# Supplementary Note: Mutational Analysis of a Nanobody Against a Four-Helix Bundle Protein

The target is a four-helix bundle protein from the Bacteroidota/Chlorobiota group, and the chain shown may be one domain of it. The binder is a nanobody. Both are numbered sequentially along the chains given here.

Target sequence: MDFREARELFEELSRTRQQELLADLIESAVRYARIRANWYLADPEGRREMEELRTRAHNALIDNFNILARNMRKEGEDIGWWQRLGQNRQRIGDFACYIHCILGLKAG

Starting binder sequence: EVQLVESGGGLVQPGGSLRLSCAASGRTLSRLIIGWFRQAPGQEREFVALIFGRSGFTDYSDSAKGRFTISRDNAKNTVYLQMNSLKPEDTGVYFCAAVEISNLFTEYWGQGTQVTVSS

Backbone model:
């Protein structure tokens, strides 16, 4: 997922009435992105030590996407974005990295 | 719209402590992600800590871990940065910043509060 795709997805999601669920999703995205960044910087032993944590954070992010989509459908909102995303772990992880990147809470 | 006012800065000796406050108005903290940044003269602004107002989830820079604690009081709509074991390297202007959790493109910044750590 490139930067334009991730931006368009976030702009679409930002308009949902499910703002509490969106907040949960954004939080899980930041948590996952931080762990993934630390994982890429670690040596092989560090990566092994973080493997379970990274997997749990990734799964939590996917779960929050599922919860958001299910509740948007229940309330009659369009969920074409979720069908296009298809629970693809890599694309979901890329979205999380985009969210972390645009927060502006990390200088340089 | 959202306004942030920092306070609590000052002059302190190495090893000392300070507590910075960031009073938010215009939005409840539960709608915000709030962070502290610092800037020394001639350097880029540096991330220190963040907190999700809704959940209380926190994250820290490597330099802040173990010495600084970010916290919130939703009733006072205020975020705090407790800084312990201060070093001369912590000297700078400390800024509070926030974004709305559903709109991450608009950033709000306070005016900054000076922290000086010297003998």
């Amino acid at each position: 997922m490139d930067f334009r795709e991730a931006r368009e997805l976030f702009e679409e999601l930002s308009r949902t009435r499910q703002q509490e669920l969106l907040a949960d999703l954004i939080e899980s995205a930041v948590r996952y992105a931080r762990i993934r960044a630390n994982w890429y910087l670690a040596d092989p032993e560090g990566r092994r030590e973080m493997e379970e944590l990274r997997t749990r954070a990734h799964n939590a992010l996917i779960d929050n996407f599922n919860i958001l989509a299910r509740n948007m459908r229940k309330e009659g909102e369009d969920i074409g974005w979720w069908q296009r995303l298809g629970q693809n772990r890599q694309r979901i992880g890329d979205f999380a990295c985009y969210i972390h990147c645009i927060l502006g809470l990390k200088a340089g | 719209e959202v306004q942030l006012v920092e306070s609590g800065g000052g002059l302190v000796q190495p090893g000392g402590s300070l507590r910075l406050s960031c009073a938010a108005s215009g939005r409840t903290l539960s709608r915000l992600i709030i962070g502290w940044f610092r800037q020394a003269p001639g350097q880029e602004r540096e991330f220190v800590a963040l907190i999700f107002g809704r959940s209380g989830f926190t994250d820290y820079s490597d330099s802040a871990k173990g010495r600084f604690t970010i916290s919130r009081d939703n009733a006072k709509n205020t975020v705090y940065l407790q800084m312990n074991s201060l070093k001369p390297e912590d000297t700078g202007v400390y800024f509070c910043a926030a974004v709305e959790i559903s709109n991450l493109f608009t950033e709000y910044w306070g005016q900054g509060t000076q922290v000086t750590v010297s003998s």

The starting nanobody sits on a helical surface built from two stretches of the target, Phe10 to Arg34 and Ile99 to Lys106. Greasy residues (Phe10, Ala23, Ile26, Val30, Ile99, Ile102, Leu105) lie among charged ones (Glu20, Asp24, Glu27, Arg31, Arg34, Lys106). The binder's CDR3 covers much of the greasy part through Ile101, Leu104 and Phe105, while its CDR2 spans the acidic residues and Arg34.

Every structure and every outcome below is a prediction model's opinion of the interface, not a laboratory measurement. Whether any of these designs binds is unknown. The starting nanobody is the first working design, and each variant is compared with the working design of its moment.

## L104F and F105Y

Together, L104F and F105Y in CDR3 give a variant that ranks far worse than the working design, which stays unchanged. Before the change, the binder's Leu104 packs against the target's Phe10, Ile26, Ile99 and Ile102, and Phe105 against Phe10 and Ile102. The model no longer places the variant reliably, so there are no new contacts to read. One inference is that the pocket around Leu104 is fitted to leucine's size and shape; the share due to F105Y is unknown.

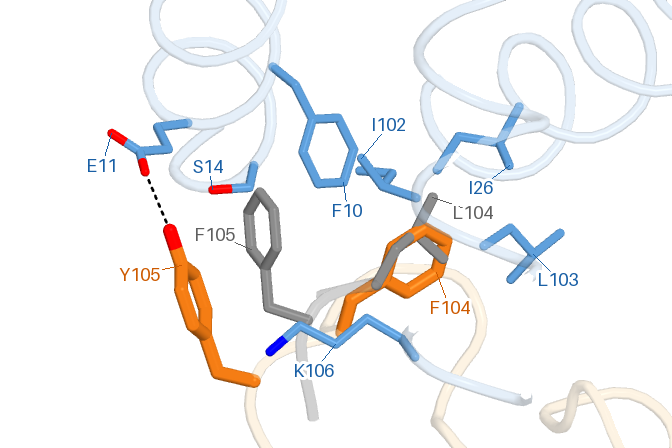
L104F and F105Y near target residues Phe10, Ile26, Ile102 and Lys106, with the old side chains gray, the new ones orange and the target's residues blue. The close-ups each come from a single predicted structure, whose polar contacts are dashed; some don't hold up in repeat predictions, and the text doesn't count them.

## R31N, I34V and V99T

The variant with R31N and I34V in CDR1 and V99T in CDR3 ranks about level with the working design and is not carried forward. None of the three positions does much beforehand: Arg31 grazes the target's Gln19, Val99 grazes Leu103, and Ile34 has no lasting contact. Afterward Asn31 and Val34 touch nothing steadily, and Thr99 still only grazes Leu103. Nearby, the binder's Ile33 trades Leu105 for Leu103, and Phe105 trades Ile102 for Glu11. Small changes at lightly used positions plausibly explain the small effect.

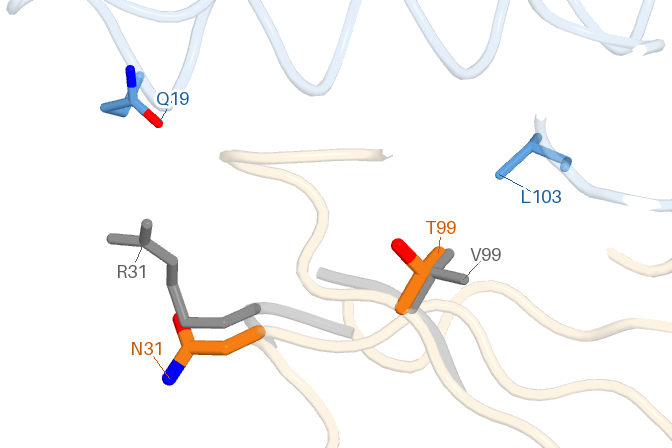
V99T and R31N, with target residues Gln19 and Leu103.

## R54I and D59E

R54I and D59E, both in CDR2, leave the predicted ranking about the same, and the working design stands. Arg54 starts with salt bridges to the target's Glu20 and Asp24 and packing on Ala23; Ile54 has no steady contact. Glu59 keeps Asp59's negative charge and its salt bridge with Arg34, and also packs on Val30. The binder's Asp62 gains a salt bridge with Arg34, while Ile33 and Phe37 lose contacts at Leu105 and Lys106. The gains near Arg34 may offset the lost Arg54 bridges, though the pairing cannot prove it.

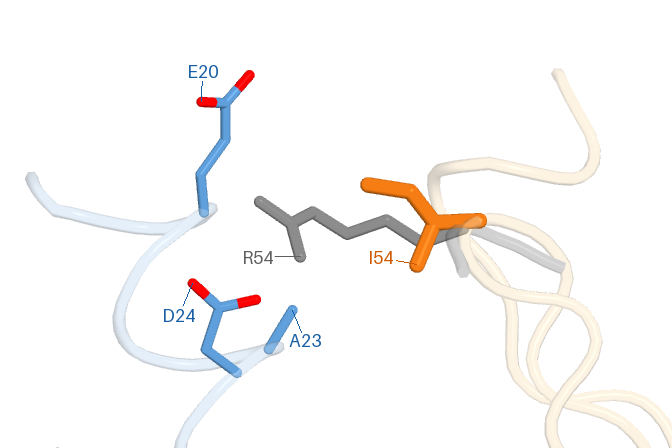
R54I, with target residues Glu20, Ala23 and Asp24.

## R54F and L104I

A variant combining R54F in CDR2 with L104I in CDR3 underperforms the working design in silico by a wide margin and is dropped. Arg54 is the residue bridging the target's Glu20 and Asp24, and Leu104 is the one set among Phe10, Ile26, Ile99 and Ile102. No dependable placement emerges for Phe54 or Ile104. Isoleucine is as greasy as leucine but branches differently, so shape may matter at position 104; the effect of R54F is not isolated.

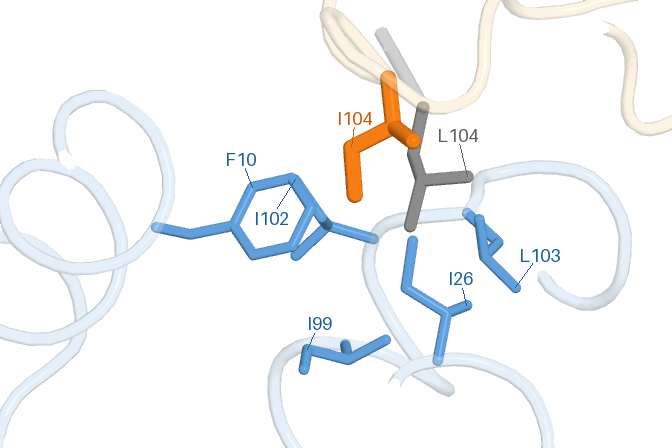
L104I, with target residues Phe10, Ile26, Ile99, Ile102 and Leu103.

## F52W, S102K and L104Q

F52W in CDR2, with S102K and L104Q in CDR3, is predicted to diminish binding strongly, so the working design is kept. Phe52 packs on the target's Glu27 and Val30, Ser102 hydrogen-bonds to Gln19, and Leu104 fills the greasy pocket. The variant's own contacts cannot be read with confidence. Glutamine's polar side chain is a likely poor match for that pocket, but three simultaneous mutations leave the blame shared.

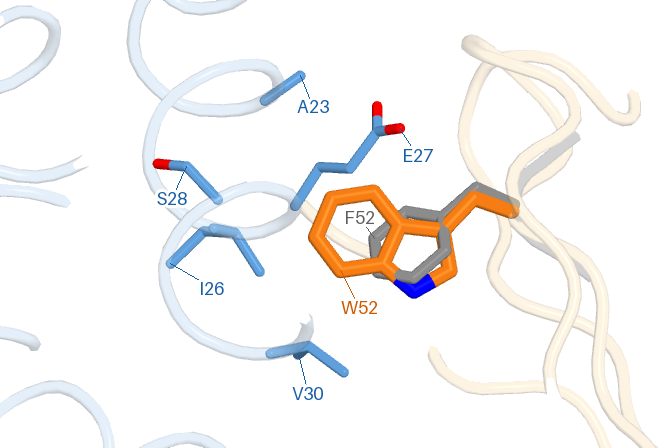
F52W laid onto the earlier design's pose, with target residues Ala23, Ile26, Glu27, Ser28 and Val30.

## F52L and D59H

With F52L and D59H in CDR2, the variant ranks worse than the working design, which remains in place. Phe52 gives up an aromatic ring that rests on the target's Glu27 and Val30, and Asp59 gives up the negative charge that pairs with Arg34. The model is unsure where the new side chains go. Leucine's smaller side chain may cover less of this surface, but the two mutations cannot be told apart.

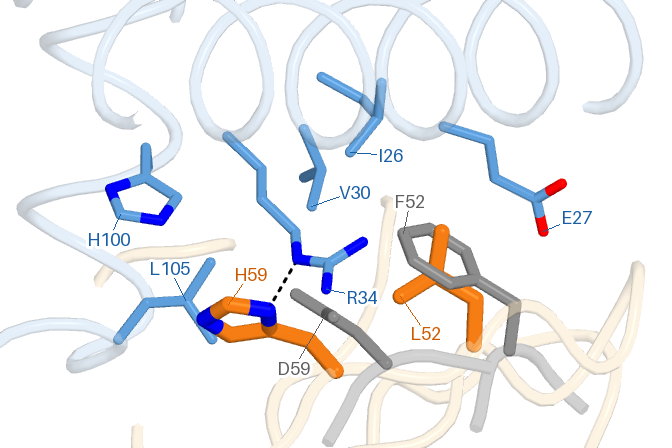
F52L and D59H, with target residues Ile26, Glu27, Val30, Arg34, His100 and Leu105.

## I101L, S102G and N103D

I101L, S102G and N103D, three neighbors in CDR3, produce a variant that underperforms in silico, and the working design does not change. Ile101 packs on the target's Ala23 and Ile26, Ser102 hydrogen-bonds to Gln19, and Asn103 merely brushes Phe10. Glycine has no side chain with which to keep the Gln19 bond, a possible part of the loss. Without a trustworthy pose, the contacts do not settle which mutation matters most.

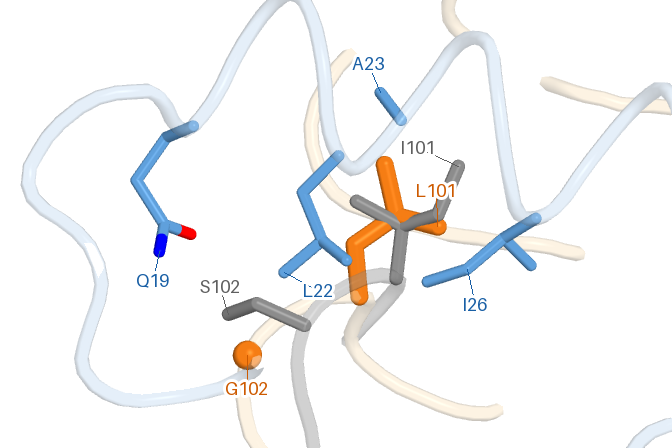
I101L and S102G, with target residues Gln19, Leu22, Ala23 and Ile26.

## N103K and L104M

The CDR3 pair N103K and L104M ranks worse than the working design and is set aside. Asn103 has little contact to lose, only a light touch on the target's Phe10, whereas Leu104 packs on four greasy residues. Methionine is also greasy, but longer and more flexible, so it may fill the Leu104 pocket less well. The uncertain pose leaves any effect of Lys103 open.

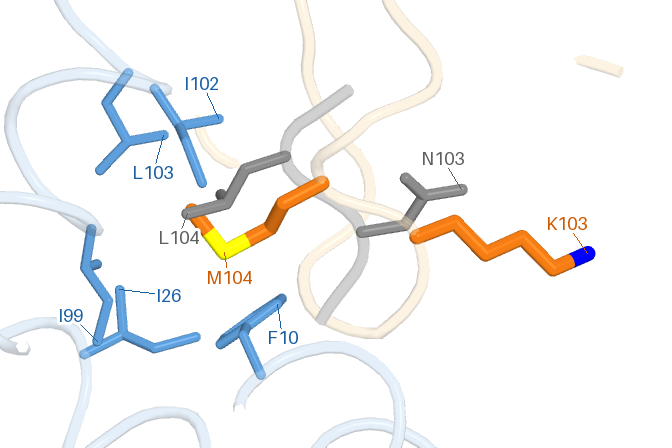
L104M and N103K, with target residues Phe10, Ile26, Ile99, Ile102 and Leu103.

## F52K and D59W

F52K and D59W, both in CDR2, make a variant predicted to bind far less well than the working design, which is retained. Phe52 packs on the target's Glu27 and Val30; Asp59 holds a salt bridge with Arg34. Lysine could in principle face Glu27, but it lacks the aromatic ring, a plausible cost beside Val30. No firm pose shows what Trp59 does, so this result says little about tryptophan alone.

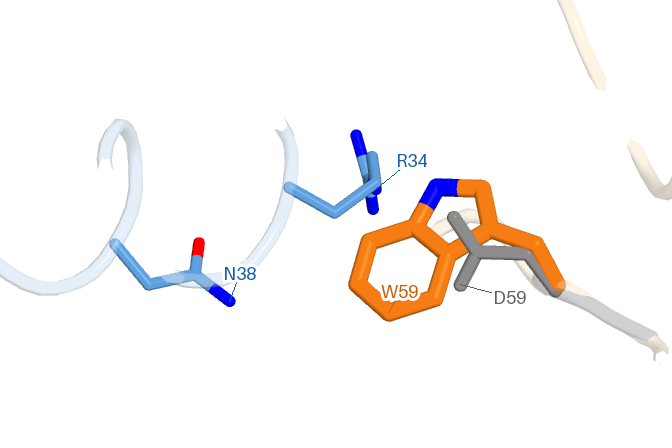
D59W laid onto the earlier design's pose, with target residues Arg34 and Asn38.

## I33Y, L50R and F52V

Combining I33Y in CDR1 with L50R and F52V in CDR2 yields a variant that ranks far worse, and the working design carries on. Ile33 packs on the target's Leu105 and Phe52 on Glu27 and Val30, while Leu50 has no steady contact with the target. Valine is much smaller than phenylalanine and may leave Val30 poorly covered. With the pose unresolved, the contributions of Tyr33 and Arg50 stay unknown.

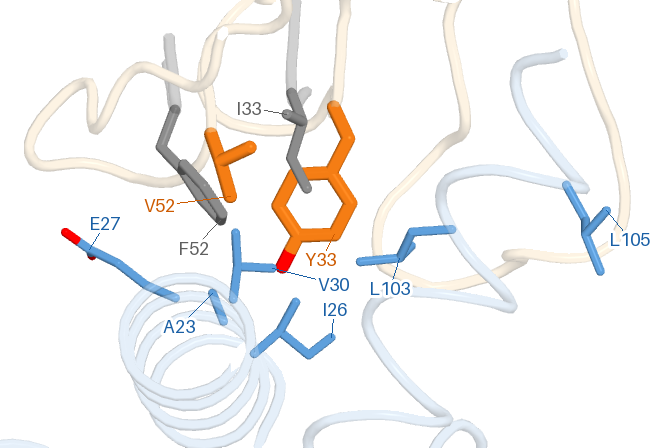
I33Y and F52V, with target residues Ala23, Ile26, Glu27, Val30, Leu103 and Leu105.

## S55R and F57W

S55R and F57W in CDR2 together are predicted to diminish binding by a large amount; the working design is unaffected. Ser55 hydrogen-bonds to the target's Glu27, and Phe57 packs on Arg31. Arginine's charge could suit Glu27, yet its bulk may not fit where serine sat. That is only an inference, because the model offers no reliable arrangement and F57W changes at the same time.

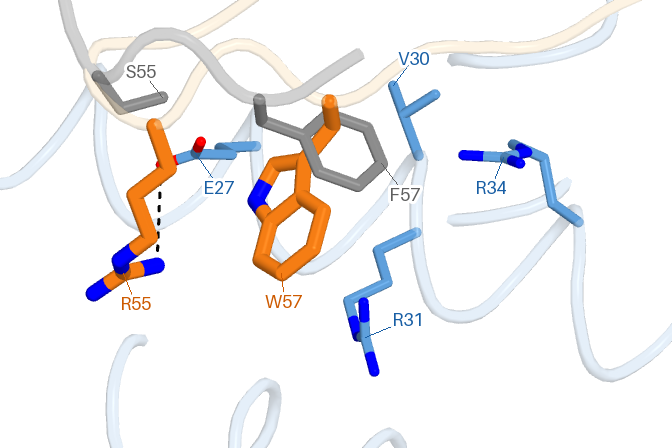
F57W and S55R, with target residues Glu27, Val30, Arg31 and Arg34.

## I33V, L104F and F105I

The variant carrying I33V in CDR1 and L104F and F105I in CDR3 underperforms in silico by a wide margin, so the working design is kept. All three original residues pack on greasy parts of the target: Ile33 on Leu105, Leu104 on its four-residue pocket, and Phe105 on Phe10 and Ile102. F105I removes an aromatic ring beside Phe10, a possible contributor. The new contacts are too uncertain to divide the loss.

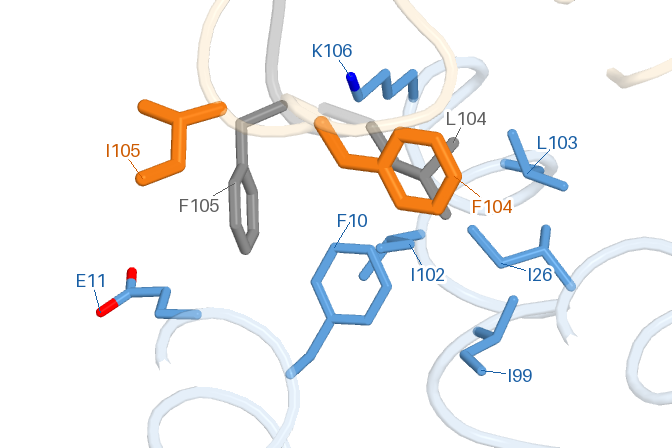
L104F and F105I, with target residues Phe10, Ile26, Ile99, Ile102, Leu103 and Lys106.

## S55G and V99I

S55G in CDR2 and V99I in CDR3 give a variant that far outperforms the working design in silico and replaces it. The binder settles into a shifted pose. Gly55 now bonds to the target's Glu27 through its backbone, and Ile99 packs on Lys106 where Val99 only grazed Leu103. Ser30 gains a hydrogen bond and Arg31 a salt bridge, both to Glu20, while Ile33 and Phe37 lose their packing on Leu105. Isoleucine's extra length may help it reach Lys106, but the gain belongs to the pair.

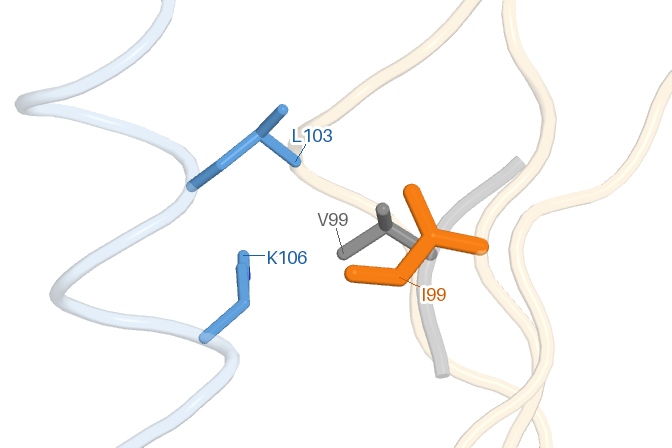
V99I, with target residues Leu103 and Lys106.

## R31K and F105L

Measured against this new working design, R31K in CDR1 with F105L in CDR3 ranks far worse and is not adopted. Arg31 loses its packing on the target's Gln19 and its salt bridge with Glu20; Lys31 finds no steady partner despite keeping the positive charge. Leu105 likewise loses the packing on Ile102 and the backbone hydrogen bond to Lys106. Ser30, Ile101 and Glu107 shed contacts too. The loss of an aromatic side chain at 105 may contribute.

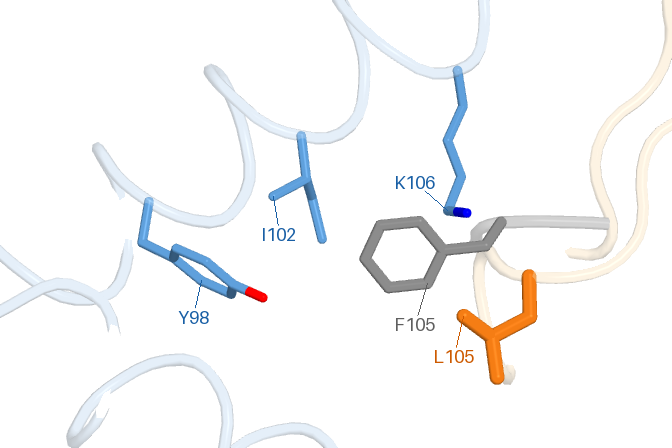
F105L, with target residues Tyr98, Ile102 and Lys106.

## R31I and S102P

R31I in CDR1 and S102P in CDR3 are together predicted to boost binding, and the variant becomes the working design. Ile31 gives up the salt bridge with the target's Glu20 but packs on both Gln19 and Glu20, and Ser30 adds packing on Glu20. Pro102 packs on Gln19, where Ser102 had only loose contacts. Firmer packing may outweigh the lost charge pair, though the contacts do not show which mutation helps more.

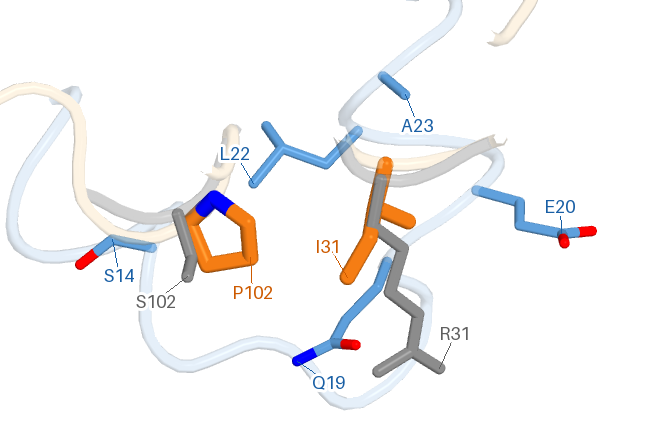
S102P and R31I, with target residues Ser14, Gln19, Glu20, Leu22 and Ala23.

## D59W, P102A and F105Y

D59W in CDR2, with P102A and F105Y in CDR3, ranks better than the working design and takes its place. Trp59 exchanges a salt bridge with the target's Arg34 for packing across Val30, Arg34, His100, Leu103, Gly104 and Ala107. Tyr105 packs on Phe10 and Ile102 and hydrogen-bonds to Tyr98, where Phe105 made only slight contact. Ala102 moves from Gln19 to Ser14. Tryptophan's large aromatic surface plausibly helps, but the three mutations share the credit.

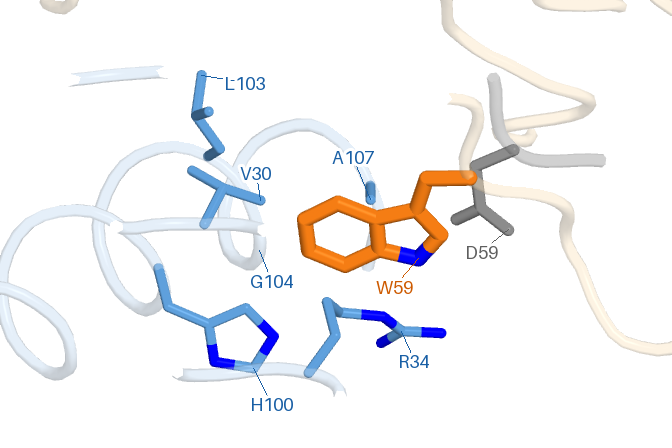
D59W, with target residues Val30, Arg34, His100, Leu103, Gly104 and Ala107.

## G55S and Y105F

Reversing two earlier changes, G55S in CDR2 and Y105F in CDR3 make a variant that ranks worse, leaving the working design as it was. Ser55 hydrogen-bonds to the target's Glu27 by its side chain, but the backbone bonds to Glu27 from residues 55, 56 and 57 are lost. Phe105 keeps Ile102 but loses Phe10 and the bond to Tyr98, as expected without tyrosine's hydroxyl. Arg54 gains a bond to Glu20's backbone, which does not make up the difference.

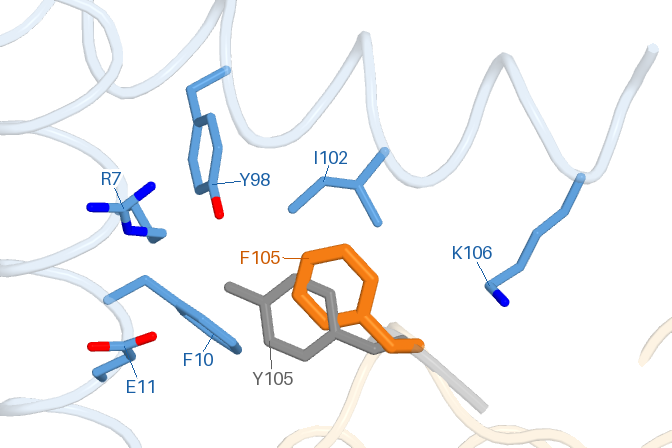
Y105F, with target residues Arg7, Phe10, Glu11, Tyr98, Ile102 and Lys106.

## S30Y, I33L and I101V

S30Y and I33L in CDR1, joined with I101V in CDR3, are predicted to diminish binding severely, and the working design is kept. The whole pose shifts. Ser30 loses its hydrogen bond to the target's Glu20, and Tyr30 only skims Trp81 and Arg84. Leu33 no longer packs on Leu103, and Val101 swaps packing on Leu22, Ala23 and Ile26 for a backbone bond to Arg91. Valine's smaller side chain may hold that greasy patch less well, but no single mutation can be blamed.

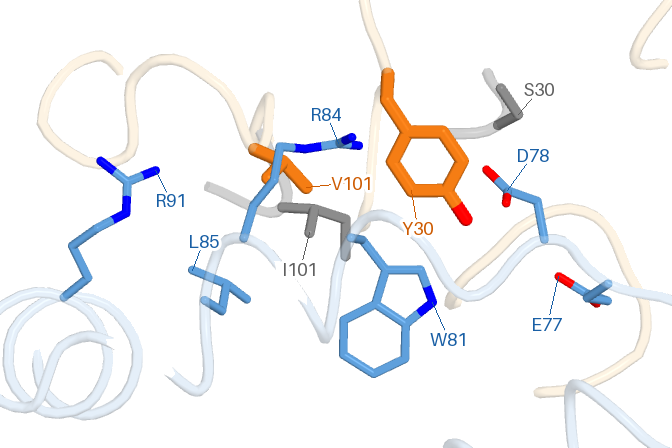
I101V and S30Y, with the old binder laid onto the new pose and target residues Glu77, Asp78, Trp81, Arg84, Leu85 and Arg91.

## F52M, R54K and E107G

F52M and R54K in CDR2, with E107G in CDR3, form a variant that ranks far worse than the working design and is rejected. Phe52 packs on the target's Ile26, Glu27 and Val30, Arg54 bridges Glu20 and Asp24, and Glu107 pairs with Lys106. Glycine cannot supply the negative charge facing Lys106, a likely part of the cost. The unreliable pose hides whether Lys54 keeps any of arginine's bridges.

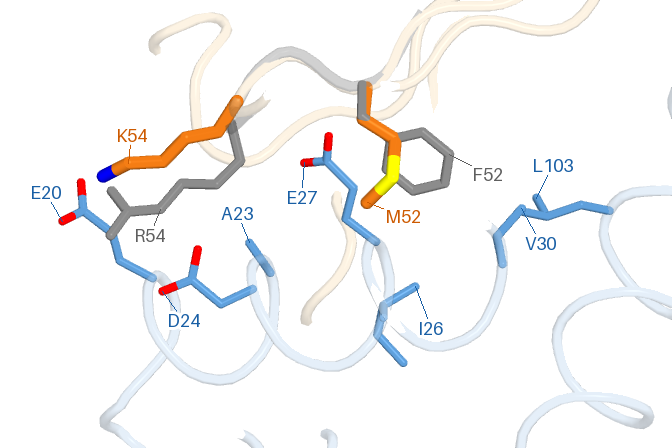
R54K and F52M laid onto the earlier design's pose, with target residues Glu20, Ala23, Asp24, Ile26, Glu27 and Val30.

## Overall best design

The best design is the variant that introduced D59W, P102A and F105Y. It differs from the starting nanobody by R31I, S55G, D59W, V99I, S102A and F105Y, and is predicted to rank far better, with a confident interface.

Final binder sequence: EVQLVESGGGLVQPGGSLRLSCAASGRTLSILIIGWFRQAPGQEREFVALIFGRGGFTWYSDSAKGRFTISRDNAKNTVYLQMNSLKPEDTGVYFCAAIEIANLYTEYWGQGTQVTVSS

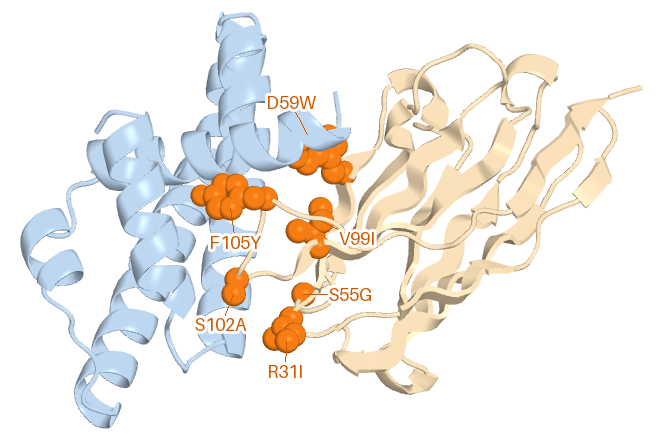
The whole final complex, with the target pale blue, the binder pale orange, and side chains that differ from the start shown as orange spheres.

## What this target wants from a binder

The predictions favor a greasy CDR3 core. Leu104 sits at its center, and every replacement tried (Phe, Ile, Gln, Met) falls in a losing variant, always with other mutations. Ile101 is similar: Leu and Val both appear in losing sets. At 105 an aromatic residue looks best, with tyrosine preferred in the final setting, where it can also bond to the target's Tyr98. A small residue, alanine or proline, is tolerated at 102, although glycine and lysine occur in losing combinations.

In CDR2, Phe52 covers the target's Ile26, Glu27 and Val30, and none of Trp, Leu, Lys, Val or Met replaces it successfully in the combinations tried. Gly55 accompanies backbone bonding to Glu27, so bulk there is best avoided. Trp59 suits the surface around Val30, Arg34 and His100 in the final setting, though it also appears in an early losing pair. Arg54 complements Glu20 and Asp24, yet its loss alongside D59E costs little, so its bridges look useful rather than proven essential.

At the edges, Ile31 and Ile99 add greasy contact with Gln19 and Lys106, and Glu107 offers Lys106 an opposite charge. The predictions advise against disturbing Phe52 or Leu104, and against judging any mutation apart from its partners and pose.